Mutating a nanobody against a Lentilactobacillus acetyltransferase

The target was an acetyltransferase from Lentilactobacillus, or possibly one domain of it.

Target sequence: MIIYSATAKISSKQLANLIAHSKSQRPTNDLGRLTRMIRNANLLYSAWDDDRLVGVVRGFSDEATCCYLSELVVRDDYPQLEISRKLINKIHRELGSGISLVSAVIPDSLATDEKMGFEQIDSGFQLPREY

Starting binder, a 122-residue nanobody: QVQLVESGGGLVQPGGSLRLSCAASGFTFGKSAMGWYRQAPGKQRELVARFGPYGYTKYADSVKGRFTISGDNAKNTVYLQMNSLKPEDTAVYYCNALVWKPGEDGTDEDYWGQGTQVTVSS

Co-folded model of the target and the binder:
């Protein structure tokens, strides 16, 4: 049974193990960077199979107008669409319908799911990481 | 000691079928993901099918509808039923186990079999 939590503590090693067994391309060799990612997000939901971390959604919100979802990661050996949908729905329910969710990390299969209600936007720009 | 032993490979004509078996020992079967990977000459090893916790399955797009993965907990064995075989399915097929090592900072560890050759040729 998958348990979803807003309050469970996540270690950088647990996050590294999750990322390493997902489709995410994020390097996991810098545990300090992973720690800062966990610590500095003001929105974080996790999915657990007993003591195994199987999914994370992480983001930033002003809690008034918008939320940027910076990471959505689910293990490859679990039902990715179902877990991803539940993680996003938990954040959306917490923030309320007056806040828009913006992301560049939502997989196409979820972004085009009519039940989710995402609309594609065309006006995004990124300065990419150099390292 | 984790051990994975594959069997069932061989030579088959296009359109034929094979069933691969992987006998597993040395770990708790129910928390581990098991699967099949393949590697053709000059190519990278790629996922073919995986059988995860709670019976969730995943297949490479190139084999969907033709291959079926299944498990038998009583025999600690995972099977790959391969139907409608094509010459591009020719590869060494490796059994893989992703074994959960529980604890405060639990982790997953990969284990591999020695491989079994599948050749699809006229």
């Amino acid at each position: 049974m998958i348990i979803y939590s807003a309050t469970a503590k996540i270690s950088s090693k647990q996050l590294a193990n999750l990322i390493a067994h997902s489709k995410s391309q994020r390097p996991t060799n810098d545990l300090g960077r992973l720690t800062r990612m966990i610590r500095n997000a003001n929105l974080l939901y996790s999915a657990w199979d007993d003591d195994r971390l199987v999914g994370v959604v992480r983001g930033f919100s002003d809690e008034a107008t918008c939320c940027y979802l910076s990471e959505l990661v689910v293990r490859d050996d679990y039902p990715q669409l179902e877990i991803s949908r539940k993680l996003i729905n938990k954040i959306h329910r917490e923030l309320g319908s007056g806040i828009s969710l913006v992301s560049a990390v939502i997989p196409d299969s979820l972004a085009t799911d009519e039940k989710m209600g995402f609309e594609q936007i065309d006006s995004g720009f990124q300065l990419p990481r150099e390292y | 000691q984790v051990q994975l032993v594959e069997s069932g490979g061989g030579l088959v004509q296009p359109g034929g079928s094979l069933r691969l078996s992987c006998a597993a020992s040395g770990f708790t079967f129910g928390k581990s993901a098991m699967g099949w990977y393949r590697q053709a000459p000059g190519k990278q090893r790629e996922l073919v099918a995986r059988f995860g916790p709670y019976g969730y399955t995943k297949y490479a797009d190139s084999v969907k509808g033709r291959f079926t993965i299944s498990g038998d907990n009583a025999k600690n064995t995972v099977y790959l039923q391969m139907n409608s075989l094509k010459p591009e399915d020719t590869a060494v097929y490796y059994c893989n186990a992703l074994v959960w090592k529980p604890g405060e900072d639990g982790t997953d560890e990969d284990y591999w079999g020695q491989g079994t050759q599948v050749t699809v040729s006229s």

The site on the target included a helical face carrying Lys13, Gln14, Asn17 and His21, an acidic stretch from Asp49 to Asp51 followed by Arg52, and a loop comprising Arg75, Asp76, Asp77, Tyr78 and Pro79. Numbering is sequential along each chain and follows no antibody scheme. All complexes were computed models, so every binding outcome was a prediction rather than a measurement.

Each step mutated the running best, initially the starting nanobody, and was compared with it. Mutations were carried forward only where stated.

1. D108W replaced a CDR3 aspartate that formed salt bridges with target Arg52 and Arg75, hydrogen-bonded to Asn17 and rested against His21. The mutation was predicted to weaken binding greatly. The variant could not be placed reliably on the target. A bulky, neutral indole was probably a poor substitute for a small carboxylate between arginines.

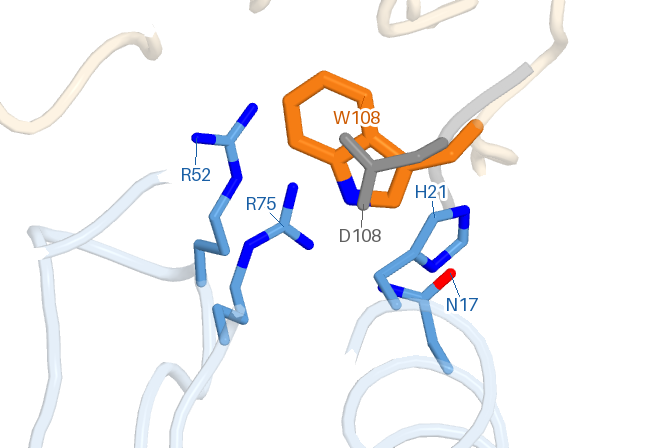
D108W, with the variant laid onto the earlier pose, showing the old side chain in gray, the new one in orange, and target Asn17, His21, Arg52 and Arg75 in blue. Only one of the repeated predictions is pictured each time, with dashes for its possible hydrogen bonds; a bond that most other predictions lack is treated as absent in the text.

2. R50S and W100Y came together. In CDR2, Arg50 touched target Asp77 and hydrogen-bonded to the Asp76 backbone, while Trp100 in CDR3 lay against target Asp51 and Arg52, hydrogen-bonding to the former. The pair was predicted to be tolerated, with no clear gain. Ser50 made no lasting contact, whereas Tyr100 kept the tryptophan's partners and added a hydrogen bond to the Asp51 backbone. The effects may have cancelled, or both been small.

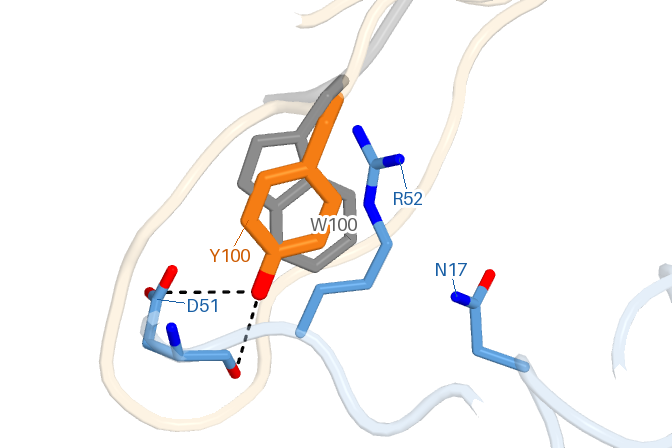
W100Y beside target Asn17, Asp51 and Arg52.

3. A33S added a hydroxyl to a CDR1 alanine that sat against target Asp77. This was predicted to strengthen binding, and the variant became the running best. Ser33 kept the contact and hydrogen-bonded to Asp77, while binder Lys31 settled against target Asp49 and Asp50. A small donor likely suited the carboxylate without needing much extra room.

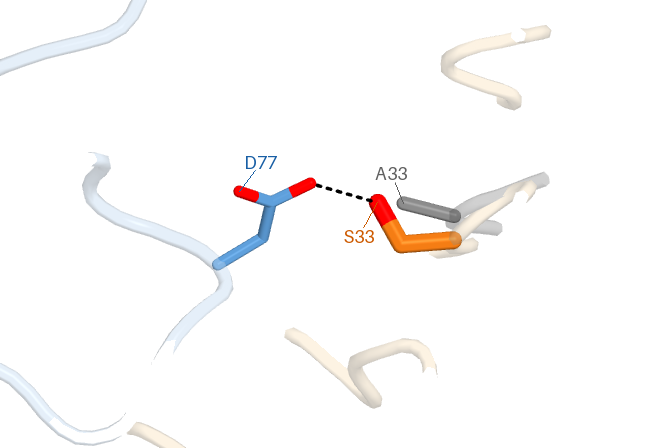
A33S beside target Asp77.

4. S33N exchanged that serine, with its hydrogen bond to target Asp77, for a larger amide. Predicted binding weakened. Asn33 still hydrogen-bonded to Asp77, but binder Arg50 and Pro53 lost contact with that residue, even as binder Tyr54 gained packing with target Met1. The extra bulk may have crowded the neighbors.

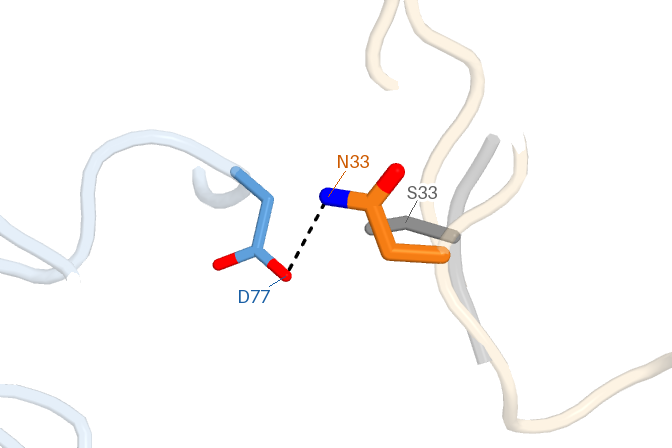
S33N beside target Asp77.

5. G106R put an arginine in place of a CDR3 glycine that only grazed target Gln14. The mutation was predicted to be damaging. Arg106 formed a salt bridge with target Asp51 and binder Thr107 leaned onto Asn17, but binder Asp108 lost its packing with His21, as did binder Lys31 with Asp49. The loop may have needed glycine's flexibility more than a new charge pair.

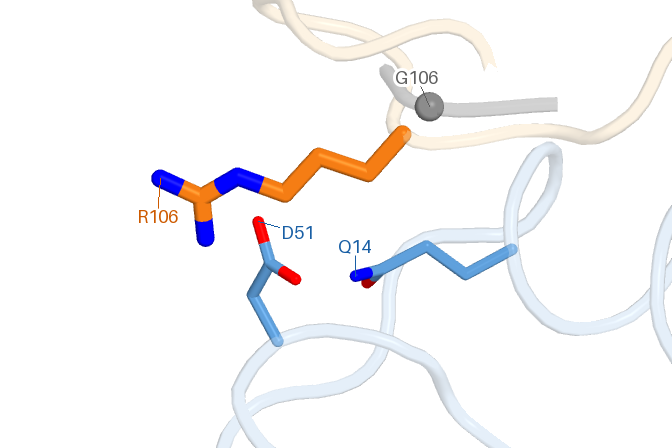
G106R with target Gln14 and Asp51.

6. Y54H and K58D both altered CDR2. Tyr54 lay against target Asp49 and Tyr78 and hydrogen-bonded to Asp49 and the Met1 backbone, while Lys58 paired with target Asp76 but sat near the like-charged Lys23. Together they were predicted to be advantageous, and both joined Ser33 in the running best. His54 kept only the Asp49 contacts, Asp58 had no consistent partner, and binder Arg50 gained a hydrogen bond to the Asp76 backbone. Relief of repulsion from Lys23 was plausible, but neither mutation was tested alone.

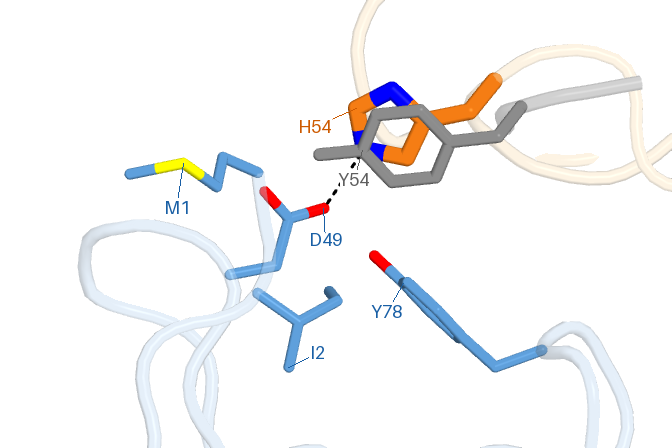
Y54H with target Met1, Ile2, Asp49 and Tyr78.

7. S33A and H54Y restored the starting residues where serine hydrogen-bonded to target Asp77 and histidine to target Asp49. The combination was predicted to weaken binding. Ala33 lost the hydrogen bond, Tyr54 regained target Met1 and Tyr78, and binder Lys31 slipped off Asp49. This suggested that Ser33, His54 or both were useful, despite tyrosine's broader contacts.

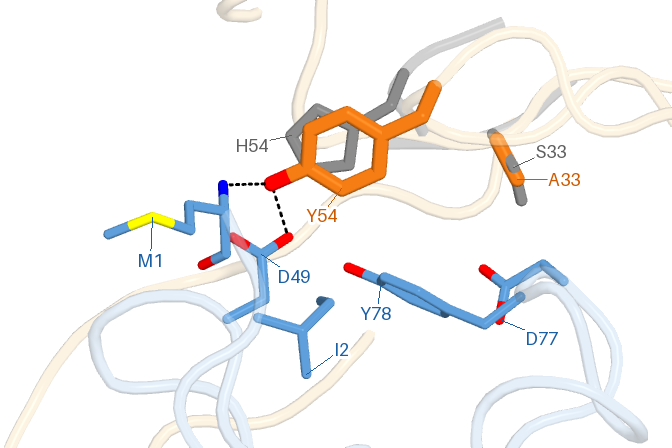
H54Y and S33A with target Met1, Ile2, Asp49, Asp77 and Tyr78.

8. H54Y and L98E changed the histidine bonded to target Asp49 and a CDR3 leucine resting on target His21. Binding was predicted to be far weaker. Tyr54 reached target Met1, Ile2, Asp49 and Tyr78, while Glu98 kept His21 and paired with Arg75 but came close to Asp77. Binder Arg50 and Pro53 lost contacts with that target loop. Repulsion there may have outweighed new salt bridges elsewhere, though this step could not separate the mutations.

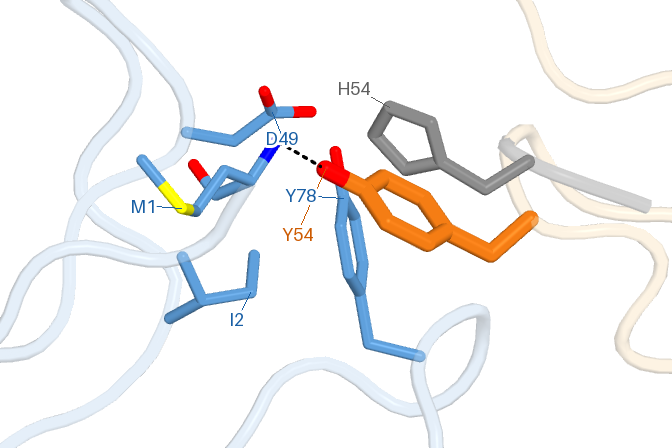
H54Y with target Met1, Ile2, Asp49 and Tyr78.

9. E104D shortened a CDR3 glutamate that only brushed target Gln14. Predicted binding was essentially unchanged. Asp104 stayed just as peripheral, and a new salt bridge from binder Lys31 to target Asp51 brought no evident benefit. Side-chain length probably mattered little at this edge.

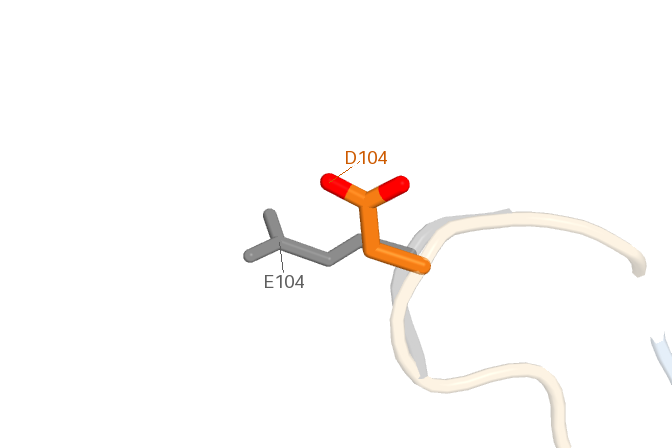
E104D, with no target residue near enough to draw.

10. R50N and D105W were made together. Arg50 lay against target Asp76 and Asp77 and bonded to the Asp76 backbone, while Asp105 in CDR3 hydrogen-bonded to target Ser11 and touched Lys13. The pair was predicted to be severely damaging. Asn50 scarcely reached Asp77, and Trp105 kept Lys13 but lost Ser11. Each mutation removed a hydrogen bond and a charge complementary to its surroundings, so both may have contributed.

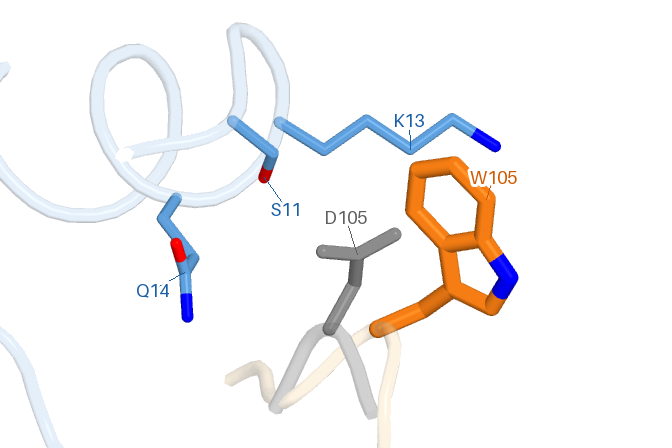
D105W with target Ser11, Lys13 and Gln14.

11. L98E, now alone, replaced the leucine against target His21. It was predicted to weaken binding, though less than when paired with H54Y. Glu98 retained His21 and formed a salt bridge with target Arg75, but sat near Asp76 and Asp77, and binder Arg50 lost its bond to the Asp76 backbone. Repulsion from the aspartates likely exceeded the attraction to the arginine.

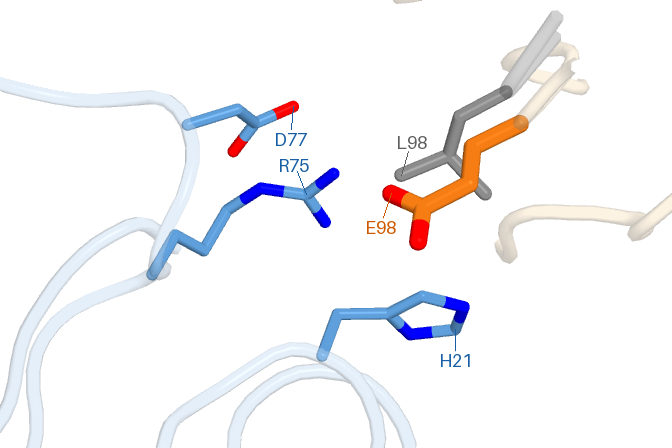
L98E with target His21, Arg75 and Asp77.

12. D105W, also alone, replaced the aspartate that contacted target Ser11 and Lys13. The prediction was weaker binding. Trp105 rested on Lys13 without the Ser11 hydrogen bond, a probable cost that a new salt bridge from binder Lys31 to target Asp51 did not offset. The larger drop in step 10 suggested that R50N had added harm there, although R50S had been tolerated alongside W100Y.

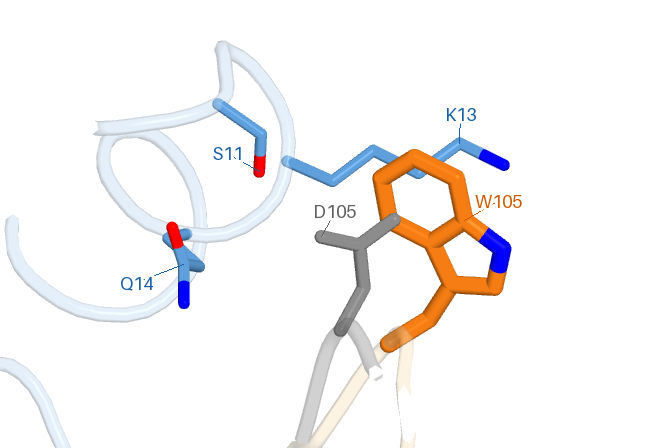
D105W beside target Ser11, Lys13 and Gln14.

13. D108N swapped in an amide for the carboxylate that bridged target Arg52 and Arg75 and bonded to Asn17. This was predicted to be highly damaging, and no dependable bound arrangement emerged. Because asparagine is nearly the same size as aspartate, the result pointed to the negative charge as the important feature.

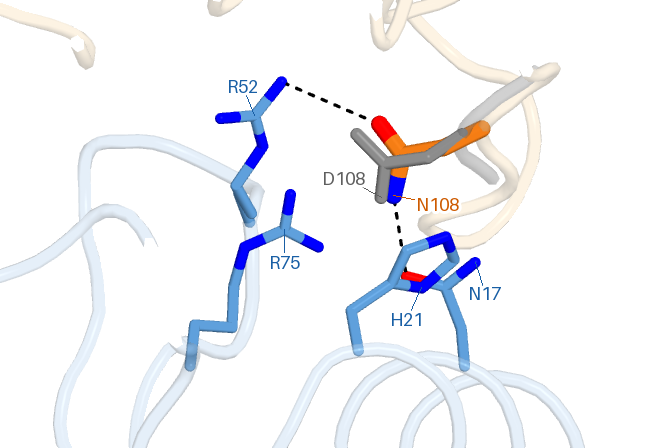
D108N with target Asn17, His21, Arg52 and Arg75.

14. P102H replaced a CDR3 proline in glancing contact with target Asp51. Binding was predicted to weaken. His102 lay against Asp51 and hydrogen-bonded to it, while binder Lys31 lost its packing with target Asp49. The contacts did not readily explain the result; proline may have helped hold the loop's shape.

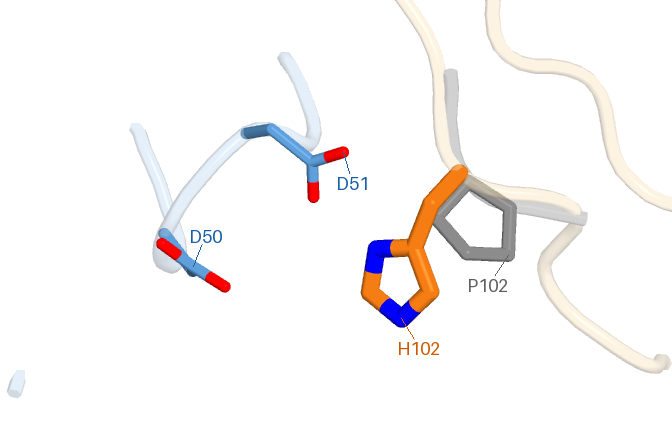
P102H with target Asp50 and Asp51.

15. L98R introduced a positive charge where leucine touched target His21. The mutation was predicted to strengthen binding and entered the running best. Arg98 kept His21 and formed salt bridges with target Asp76 and Asp77, despite the nearby Arg75. Binder Asp110 gained a hydrogen bond to His21, although binder Arg50 lost its bond to Asp76 and His54 its packing with target Asp49. Taken with L98E, this suggested that the aspartates set the local charge preference.

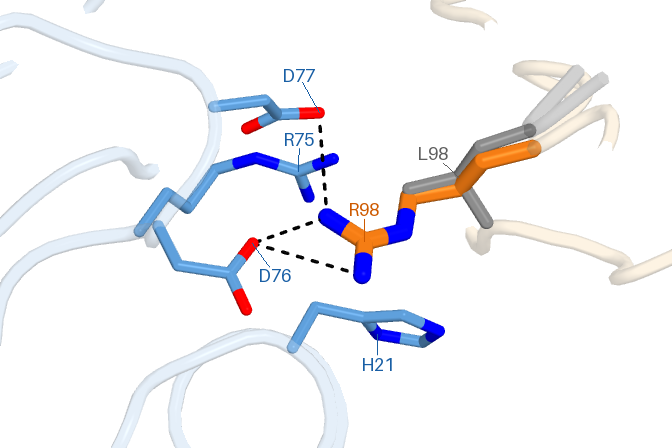
L98R with target His21, Arg75, Asp76 and Asp77.

16. D108L substituted a hydrophobic side chain for the aspartate engaging target Asn17, His21, Arg52 and Arg75. It was predicted to be damaging. Leu108 kept the backbone hydrogen bond to Asn17 and lay against His21 and Arg75, but the salt bridges were gone, again implicating charge. The drop was smaller than for D108W or D108N, perhaps because binder Arg98 now helped anchor the complex.

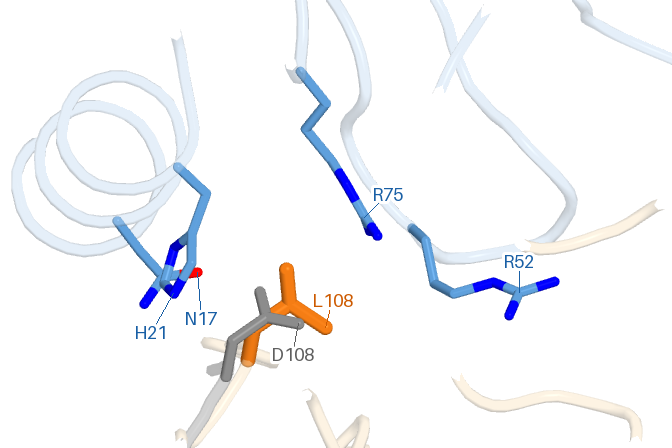
D108L with target Asn17, His21, Arg52 and Arg75.

17. Y56W enlarged a CDR2 aromatic lying across target Asp77, Tyr78 and Pro79. The swap was predicted to be tolerated, without improvement. Trp56 covered the same residues, so either ring apparently served this surface.

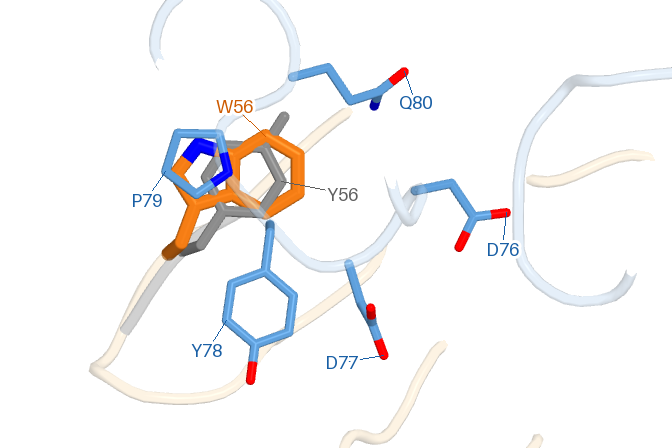
Y56W with target Asp76, Asp77, Tyr78, Pro79 and Gln80.

18. K31V replaced a CDR1 lysine that formed salt bridges with target Asp50 and Asp51, touched Asp49 and Arg52, and made a backbone hydrogen bond to Arg52. Predicted binding stayed about the same, and the running best kept its lysine. Val31 had no persistent contact, binder Asp108 lost its salt bridge with Arg52, and binder Trp100 gained a hydrogen bond to Asp51. The contacts did not explain this tolerance, though salt bridges exposed to water often contribute little.

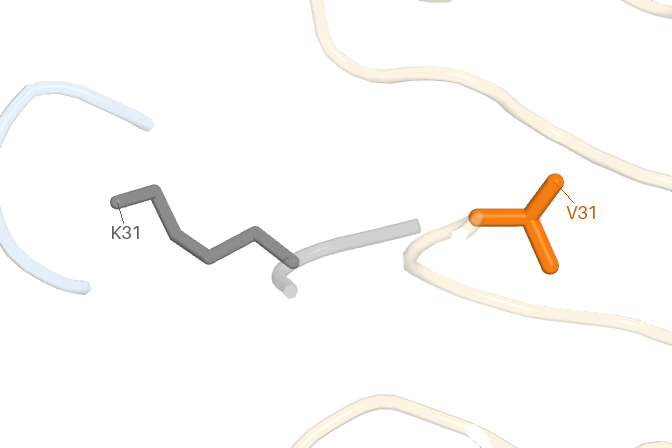
K31V, with the old binder laid onto the new pose and no target residue near enough to draw.

The best design overall came from step 15 and carried A33S, Y54H, K58D and L98R. It was predicted to bind far more strongly than the starting nanobody, with moderate confidence in the modeled interface. In that model, binder Asp58 formed a salt bridge with target Lys23.

Final sequence: QVQLVESGGGLVQPGGSLRLSCAASGFTFGKSSMGWYRQAPGKQRELVARFGPHGYTDYADSVKGRFTISGDNAKNTVYLQMNSLKPEDTAVYYCNARVWKPGEDGTDEDYWGQGTQVTVSS

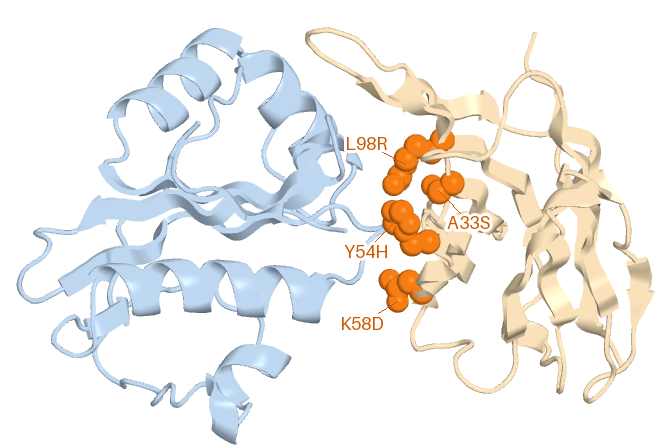
The whole final complex, with the target in pale blue, the binder in pale orange and side chains that differ from the start as orange spheres.

Above all, the predictions favored an aspartate at binder position 108, facing target Arg52 and Arg75. At the target's Asp76 and Asp77, they favored arginine at binder position 98 and a small hydrogen-bond donor, serine, at 33. Binder Asp105 was preferred to tryptophan beside target Ser11 and Lys13, while binder His54 and Asp58 were supported as a pair. Position 56 accepted either aromatic tried, and positions 31 and 104 each tolerated a substitution.

The predictions disfavored neutralizing binder position 108, placing an acid at 98, enlarging Ser33 to asparagine, and putting larger residues in place of Pro102 or Gly106 even when these gained contacts. Overall, they favored side chains that matched the surrounding charge and available space over those that merely gained a partner.